The target is a carrier domain-containing protein from Streptomycetaceae.

Target sequence: MSPVQSILRSALTAKFEVPGSAIVPEASLESLGLDSLSLAELALILQEELGVKVEEHETAGSTTVGELSRVLLAKCATATAGAQ

Starting nanobody, numbered sequentially along the chain: QVKLQESGGGLVQPGGSLRLSCASSVPVFGINWMGWYRQAPGKQRELVAGITRGRFTDYADSVKGRFTISRDDAKNTVFLQMNSLTTEDTAVYYCNAFIREGRRGVDYWGQGTQVTVSS

Folding the sequences together gives this model.
């Protein structure tokens, strides 16, 4: 598990009290119990932790852990290409 | 280059305690993720505990309630307090730091410190 994925997992477990066993790639953020306020908070936490911009649609309730992980990994790996 | 130096390993009896330290050559408040990983002989390296820049923590299920990770920004050091040790905790413990350098993420690793739990 990459450090980026570890950071995402840490935010979900520590801030949002998601059981670690529930954090699987197929799980949607809403299925983990995150409501609209929590989704907005998650986006802000990830922006602060990783120093990347996280768009509102990237942390939608239907977004899965796997999809969010891929987005964050891409932002960290290609930040030069994707940032201005 | 970032350098990580582990210390605090050693031989301890079951039920005992150890405190591992990982000193960083750069300010730890700027490090995005610091983690303790362990590798027992014949096994893969596994996460034990980690702490984010914002101080969110995560733990392996096998160590929850017994181990505590903490970060001291003044000492540029991350600690792992290990209590109620069992023989299953015997391994080499490695410190890891993940840092955004410019627009890339880079992993740095320490050399490891041996922890042996034996009667």
């Amino acid at each position: 598990m990459s450090p980026v994925q570890s950071i995402l997992r840490s935010a979900l477990t520590a801030k949002f009290e998601v059981p670690g066993s529930a954090i699987v790639p197929e799980a949607s953020l809403e299925s983990l119990g995150l409501d609209s306020l929590s989704l907005a908070e998650l986006a802000l936490i990830l922006q602060e932790e990783l120093g990347v911009k996280v768009e509102e649609h990237e942390t939608a309730g239907s977004t899965t852990v796997g999809e969010l992980s891929r987005v964050l990994l891409a932002k960290c790996a290609t930040a030069t290409a994707g940032a201005q | 280059q970032v350098k990580l130096q582990e210390s605090g390993g050693g031989l301890v009896q079951p039920g005992g305690s150890l405190r591992l330290s990982c000193a960083s050559s750069v300010p730890v408040f700027g490090i995005n993720w610091m983690g303790w990983y362990r590798q027992a002989p014949g096994k893969q390296r596994e996460l034990v505990a980690g702490i984010t820049r914002g101080r969110f923590t995560d733990y392996a299920d096998s160590v929850k309630g017994r181990f505590t990770i903490s970060r001291d920004d003044a000492k540029n050091t991350v600690f792992l307090q290990m209590n109620s040790l069992t023989t299953e905790d015997t391994a080499v413990y490695y410190c890891n730091a993940f840092i955004r350098e410019g627009r890339r993420g880079v992993d740095y690793w320490g050399q490891g410190t041996q922890v042996t739990v034996s009667s």

All structures and effects on binding described here are computed, and none has been measured.

## Design 1

Changing the nanobody with R53Y in CDR2 and R104G in CDR3 is predicted to weaken binding greatly. In the starting design, R53 hydrogen-bonds through its backbone to target E49, while R104 only grazes target C76. Both changes remove a positive charge, but the variant cannot be placed reliably, so the cause is unclear. The starting design remains the incumbent.

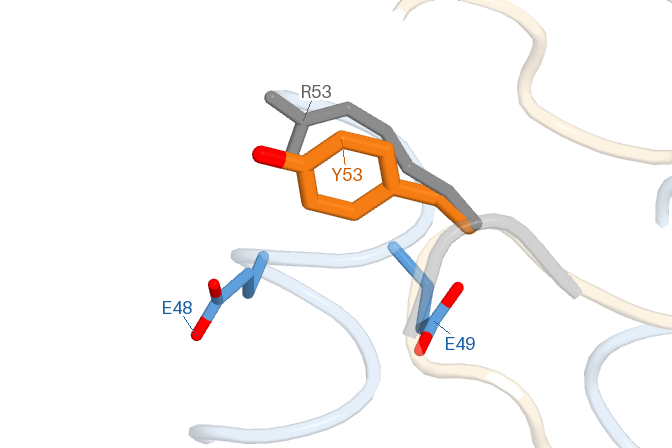
R53Y near target E48 and E49, with the old side chain gray, the new one orange and target residues blue. Here and below, any dashes link polar atoms that lie close in one sampled model; some don't hold up in repeat predictions, and the text doesn't count them.

## Design 2

F56T in CDR2 and F98I in CDR3 bring a large predicted loss. F56 lies against target S10, A14, K15 and I45, and F98 covers target P3 and V4. No dependable binding mode emerges. Smaller, branched side chains probably cannot cover these helical surfaces as the rings do, though either change could be responsible.

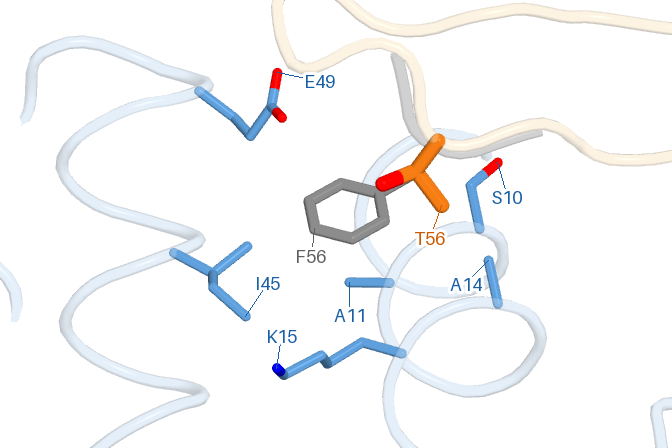
F56T laid onto the earlier pose, beside target S10, A14, K15 and I45.

## Design 3

D107E, alone in CDR3, is predicted to strengthen binding. Glutamate keeps the charge and the contact with target P3 while adding one methylene. The new interaction appears nearby, where binder G105 forms a backbone-to-backbone hydrogen bond with target A79. The longer residue may help CDR3 settle alongside the target's C-terminal tail. E107 is carried forward in the new incumbent.

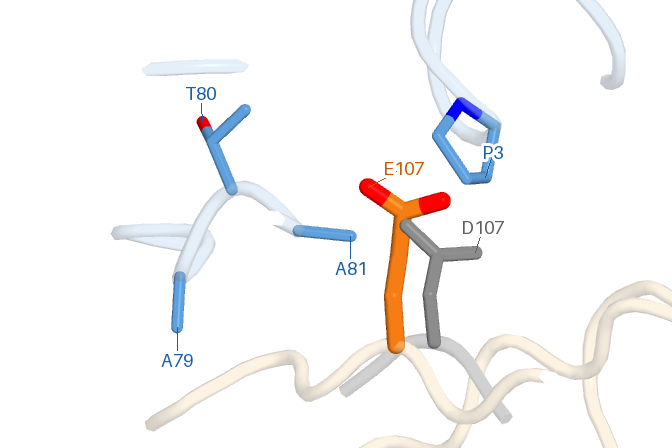
D107E with target P3, A79, T80 and A81.

## Design 4

Together, R53D, F56H, T57L and F98M are predicted to weaken binding severely, leaving no trustworthy complex. D53 would put a negative charge near target E49, and the phenylalanines at 56 and 98 give way to a polar ring and a flexible chain. T57 only brushes target S10, T13 and A14, making it a less obvious suspect.

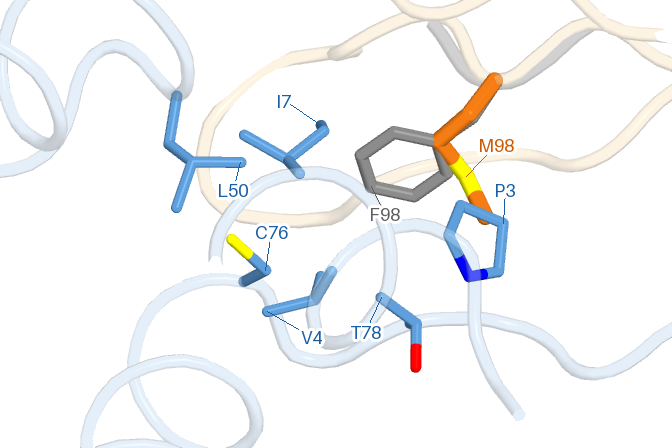
F98M laid onto the earlier pose, among target P3, V4, I7 and T78.

## Design 5

R53K with F98W gives a predicted gain and becomes the incumbent. K53 preserves the positive charge and the backbone bond to target E49. W98 still meets target P3, V4 and I7, and now reaches L50 and C76 in place of T78. Elsewhere, binder D58 gains a hydrogen bond to target T13, and G105 loses one to target C76. The larger ring plausibly fills this hydrophobic patch better, although neither change is tested alone.

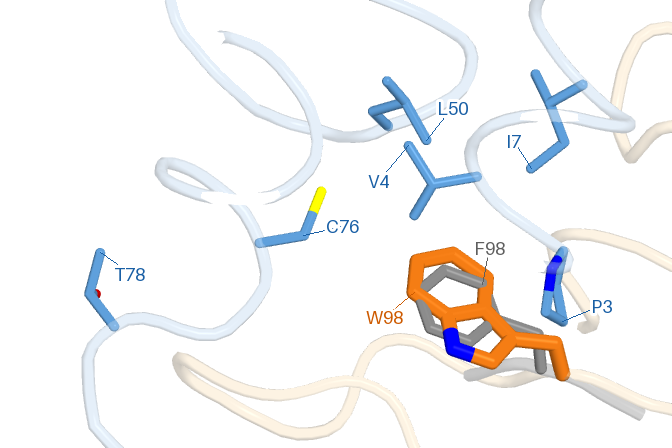
F98W with target P3, V4, I7, L50, C76 and T78.

## Design 6

With K53E and R104F, the predicted loss is large. The incumbent's K53 bonds to target E49, and its R104 touches target Q84 and hydrogen-bonds to that residue's backbone. The variant has no well-defined placement. E53 may be repelled by target E49, and a phenylalanine side chain cannot donate arginine's hydrogen bond.

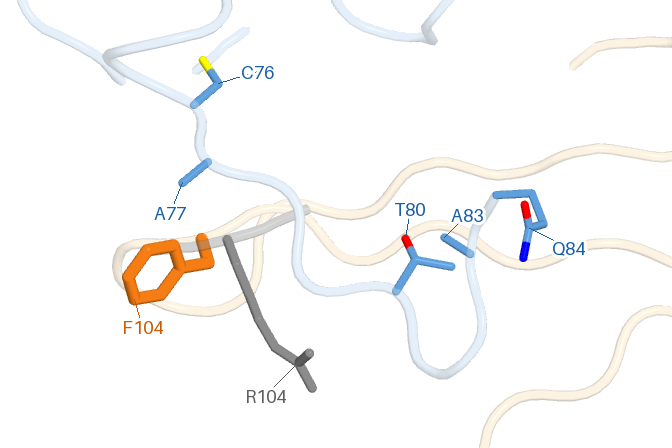
R104F near target A77, T80, A83 and Q84.

## Design 7

The combination of W33F, R55L, T57L and R100N is predicted to strengthen binding. F33, in CDR1, covers target P3, S6 and I7 as tryptophan did. Position 55 has no persistent contact before or after, and 57 stays marginal. N100 keeps the hydrogen bond to the backbone of target L50 and swaps the one to K75 for G51.

Binder framework residues Y37 and L47 now engage target M1, and F56 adds target A11, while D58 loses target S10 and T13. This suggests a small reseating that cannot be credited to one change. All four pass into the new incumbent.

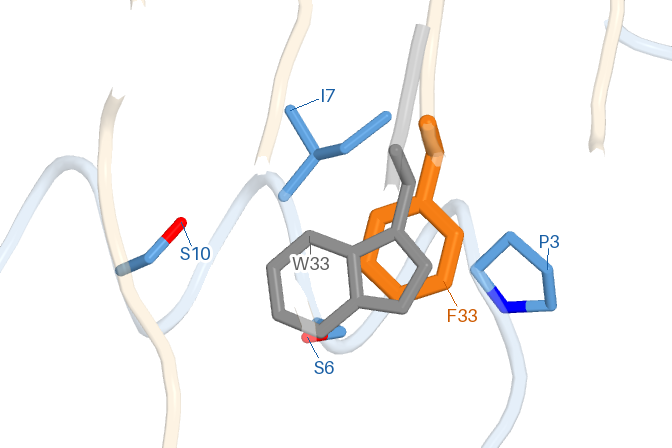
W33F against target P3, S6, I7 and S10.

## Design 8

D58G and R104P are predicted to weaken binding sharply. Glycine gives up D58's salt bridge with target R9 and hydrogen bond to target S6. Where R104 rested on target A77 and A79, proline just skims the target's G51 and K53. The whole nanobody shifts, losing its hold on target M1 and N100's bond to target G51. Losing the charge pair, stiffening CDR3, or both could explain this.

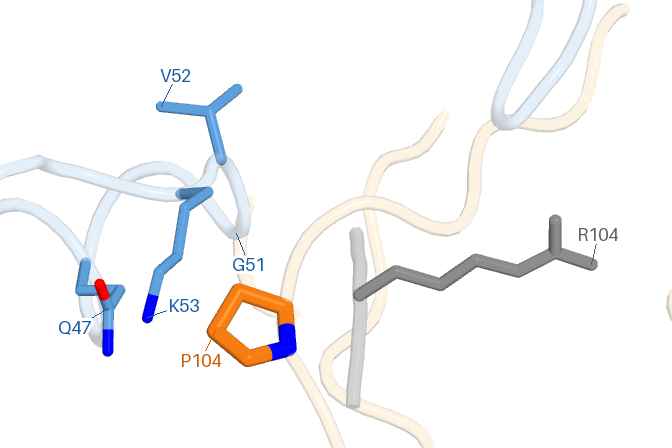
R104P near target G51 and K53, with the old binder laid onto the new pose.

## Design 9

A large predicted loss follows Y59Q and G105M, and the complex no longer models convincingly. Y59 makes no lasting target contact, whereas G105 forms backbone hydrogen bonds with target C76 and A79. A side chain there may obstruct that close approach, though Y59 could also matter for the nanobody's own structure.

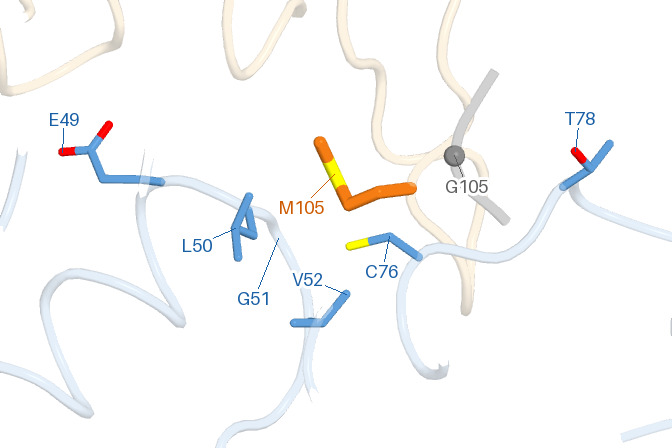
G105M near target L50, G51, C76 and T78.

## Design 10

T52W plus K53Y is predicted to weaken binding greatly. T52 sits against target I7 and hydrogen-bonds to target E49, which K53's backbone also holds. No reliable arrangement is found for the variant. Two bulky rings may crowd this part of CDR2, and they also remove the threonine hydroxyl and the lysine charge.

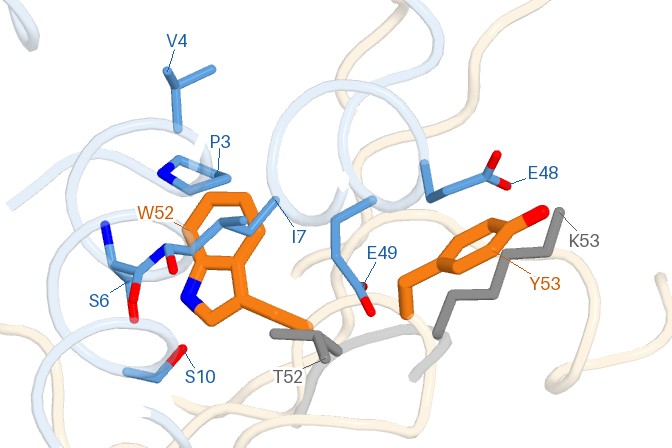
T52W and K53Y laid onto the earlier pose, near target I7, E48 and E49.

## Design 11

For F33N and G54R, the result is a large predicted loss. N33 keeps only target I7, giving up P3 and S6. R54 retains the backbone bond to target E49 and adds a salt bridge with target E48, but binder F56 comes away from target I45 and E49. The new charge pair apparently does not make up for the lost packing.

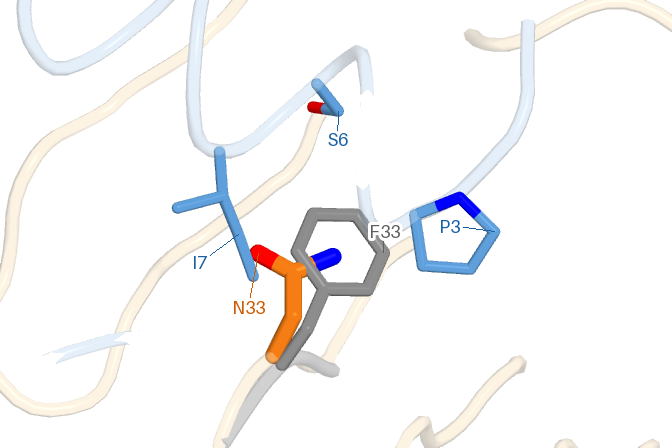
F33N with target P3, S6 and I7.

## Design 12

G54S, F56W, L57E and E107P are predicted to weaken binding severely, with no credible docking. F56 spans target S10, A11, A14, K15, I45 and E49, a site tryptophan may overfill. E107 makes backbone bonds with target A79 and A81, and proline lacks the amide hydrogen such pairing can require. Changing G54 beside target E49, or the peripheral L57, may also contribute.

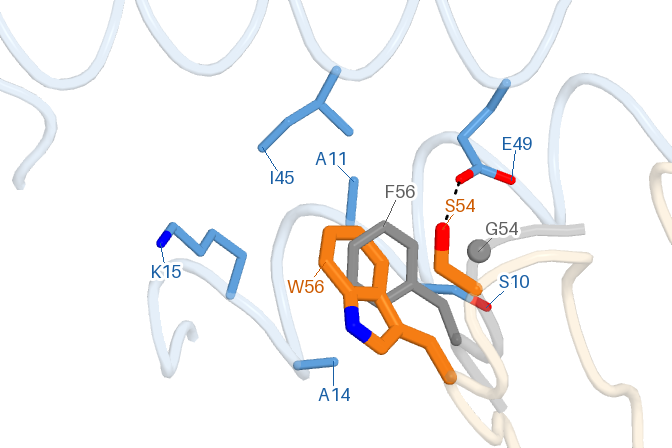
F56W and G54S near target S10, A14, I45 and E49.

## Design 13

T52S leaves predicted binding essentially unchanged. Serine keeps the hydrogen bond to target E49, but both position 52 and W98 lose contact with target I7. The hydroxyl therefore seems more important than threonine's methyl group. The incumbent keeps T52.

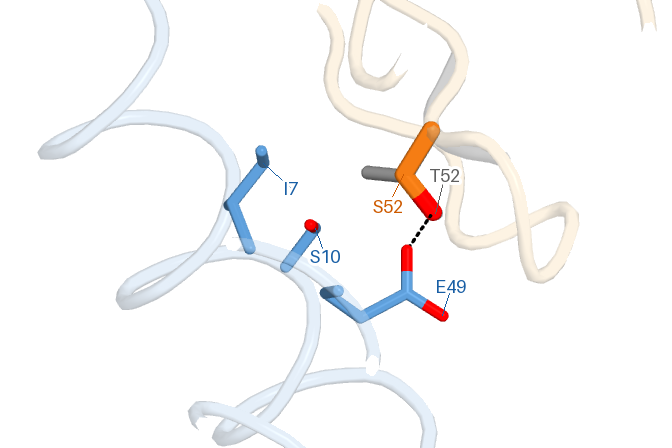
T52S with target I7, S10 and E49.

## Design 14

G105S on its own produces a large predicted loss. The incumbent pairs this backbone with target C76 and A79, while the serine variant finds no dependable binding mode. Since even a small side chain is poorly tolerated, the site probably needs glycine's compactness or its unusual backbone angles. That would also fit the G105M result.

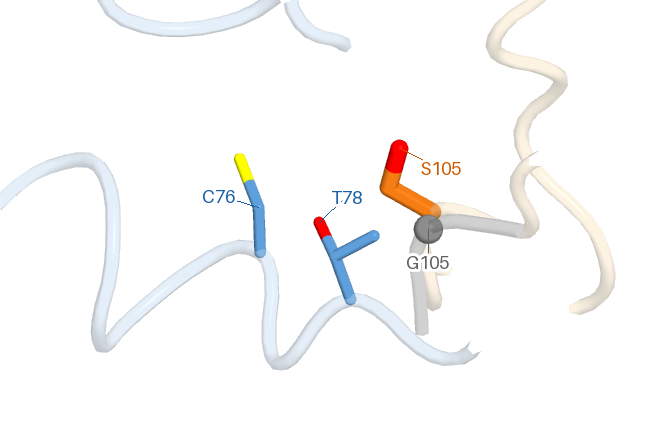
G105S laid onto the earlier pose, beside target C76 and T78.

## Design 15

N32L and W98F are predicted to weaken binding. In CDR1, L32 touches target L50 but cannot make asparagine's hydrogen bond to the backbone of target E49. F98 loses target I7 and L50, and meets T78 without the hydrogen bond W98 has in the incumbent. Binder K53 and N100 also lose their bonds to target E49, L50 and G51, suggesting that the polar network here loosens as a unit.

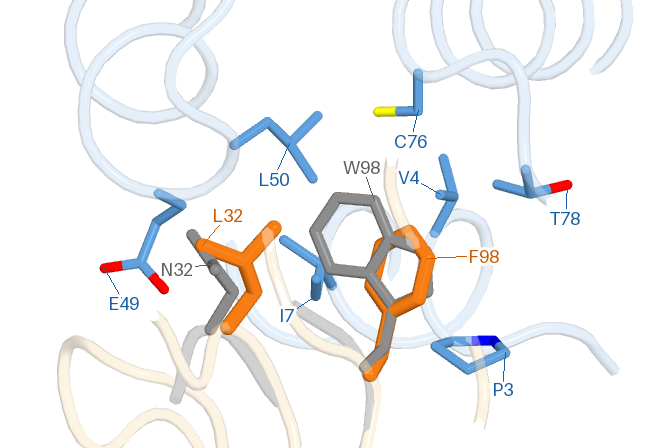
W98F and N32L with target I7, E49, L50 and T78.

## Design 16

F33L, K53H, G54H and L57H add up to a large predicted loss. They replace the ring over target P3, S6 and I7, both residues whose backbones bond to target E49, and a leucine at the rim. The variant's placement is too uncertain to show which matters most.

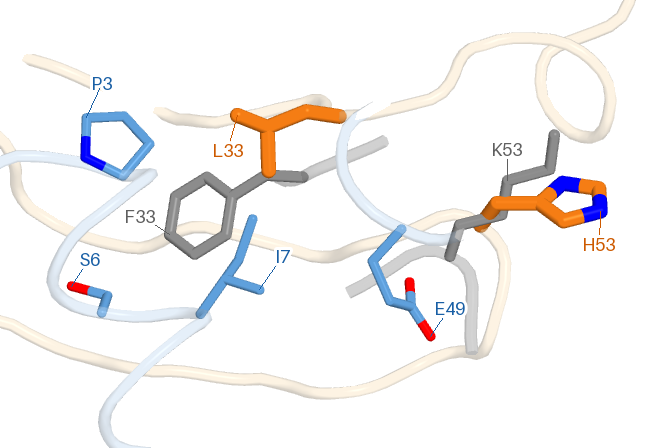
F33L and K53H near target P3, S6, I7 and E49.

## Design 17

With F56L, D58F, V106L and Y108K, binding is predicted to weaken greatly. L56 retains only target A11 and E49 from the broad patch under F56. F58 still touches target R9, but without the salt bridge or the hydrogen bond to target S6. Positions 106 and 108 both leave target A81, and the L47 contact with target M1 and G105 bond to target C76 disappear. The interface thins in several places at once.

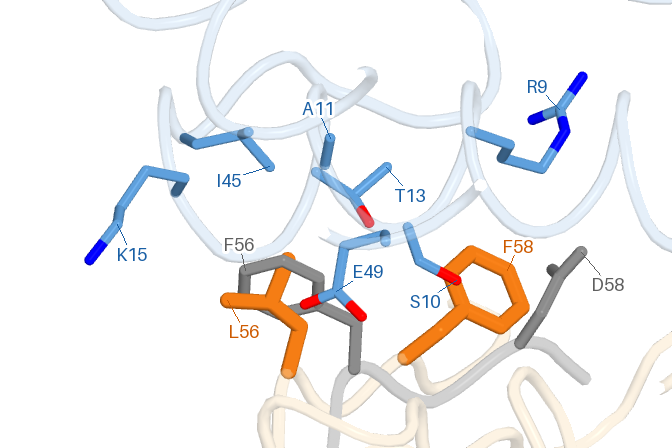
F56L and D58F near target R9, A11, I45 and E49.

## Design 18

F33V, G54F, D58Q and E107I bring a large predicted loss and no reliable complex. They shrink the side chain over target P3 and I7, add bulk beside target E49, and remove the charge facing target R9. They also put a branched residue where CDR3 pairs with target A79 and A81. Any of these could be costly.

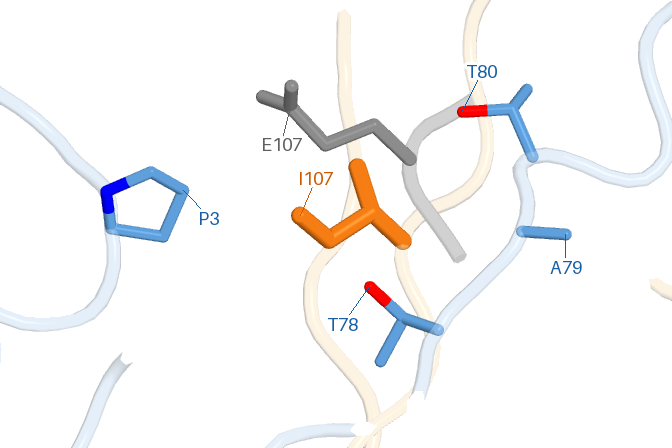
E107I with target P3, T78, A79 and T80.

## Design 19

N100I, a single CDR3 change, is predicted to weaken binding. Isoleucine touches target C76 but forfeits the hydrogen bonds to the backbone of target L50 and G51. Exposed backbone at the end of a helix often needs a polar partner, and a hydrophobic contact appears to be a poor substitute.

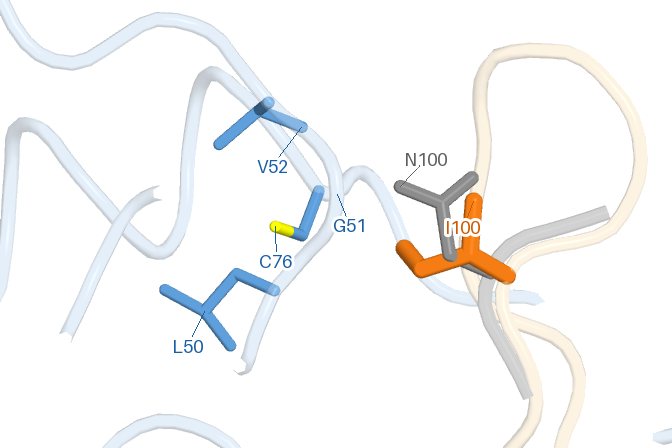
N100I with target L50, G51, V52 and C76.

## What the target favors

The best design overall is design 7, a large predicted gain over the start with a confidently modelled interface. It carries W33F, R53K, R55L, T57L, F98W, R100N and D107E.

Final sequence: QVKLQESGGGLVQPGGSLRLSCASSVPVFGINFMGWYRQAPGKQRELVAGITKGLFLDYADSVKGRFTISRDDAKNTVFLQMNSLTTEDTAVYYCNAWINEGRRGVEYWGQGTQVTVSS

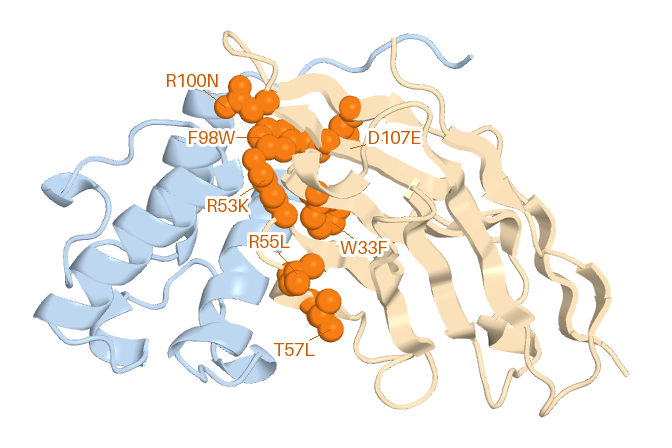
The final complex, with the target pale blue, the binder pale orange and side chains that differ from the start as orange spheres.

The predictions favor aromatic side chains at three binder positions: F33 over target P3 and I7, F56 across the patch from target S10 to I45, and W98 between target P3, L50 and C76. Designs that make these residues non-aromatic all fare worse, though each includes other changes.

Around target E49, L50 and G51, the models prefer hydrogen bonds, supplied by N32, a small hydroxyl-bearing residue at 52, the backbones of 53 and G54, and N100. Lysine or arginine appears to suit 53, and an acidic residue at 58 complements target R9. Along the target's tail, the clearest preferences are glycine at 105 and glutamate over aspartate at 107.

The predictions argue most directly against adding a side chain at 105 or trading the polar residue at 100 for a hydrophobic one. On the weaker evidence of combined changes, they also disfavor bulk at 52 and 54, an acid or a ring at 53, loss of the charge at 58, and proline at 104 or 107.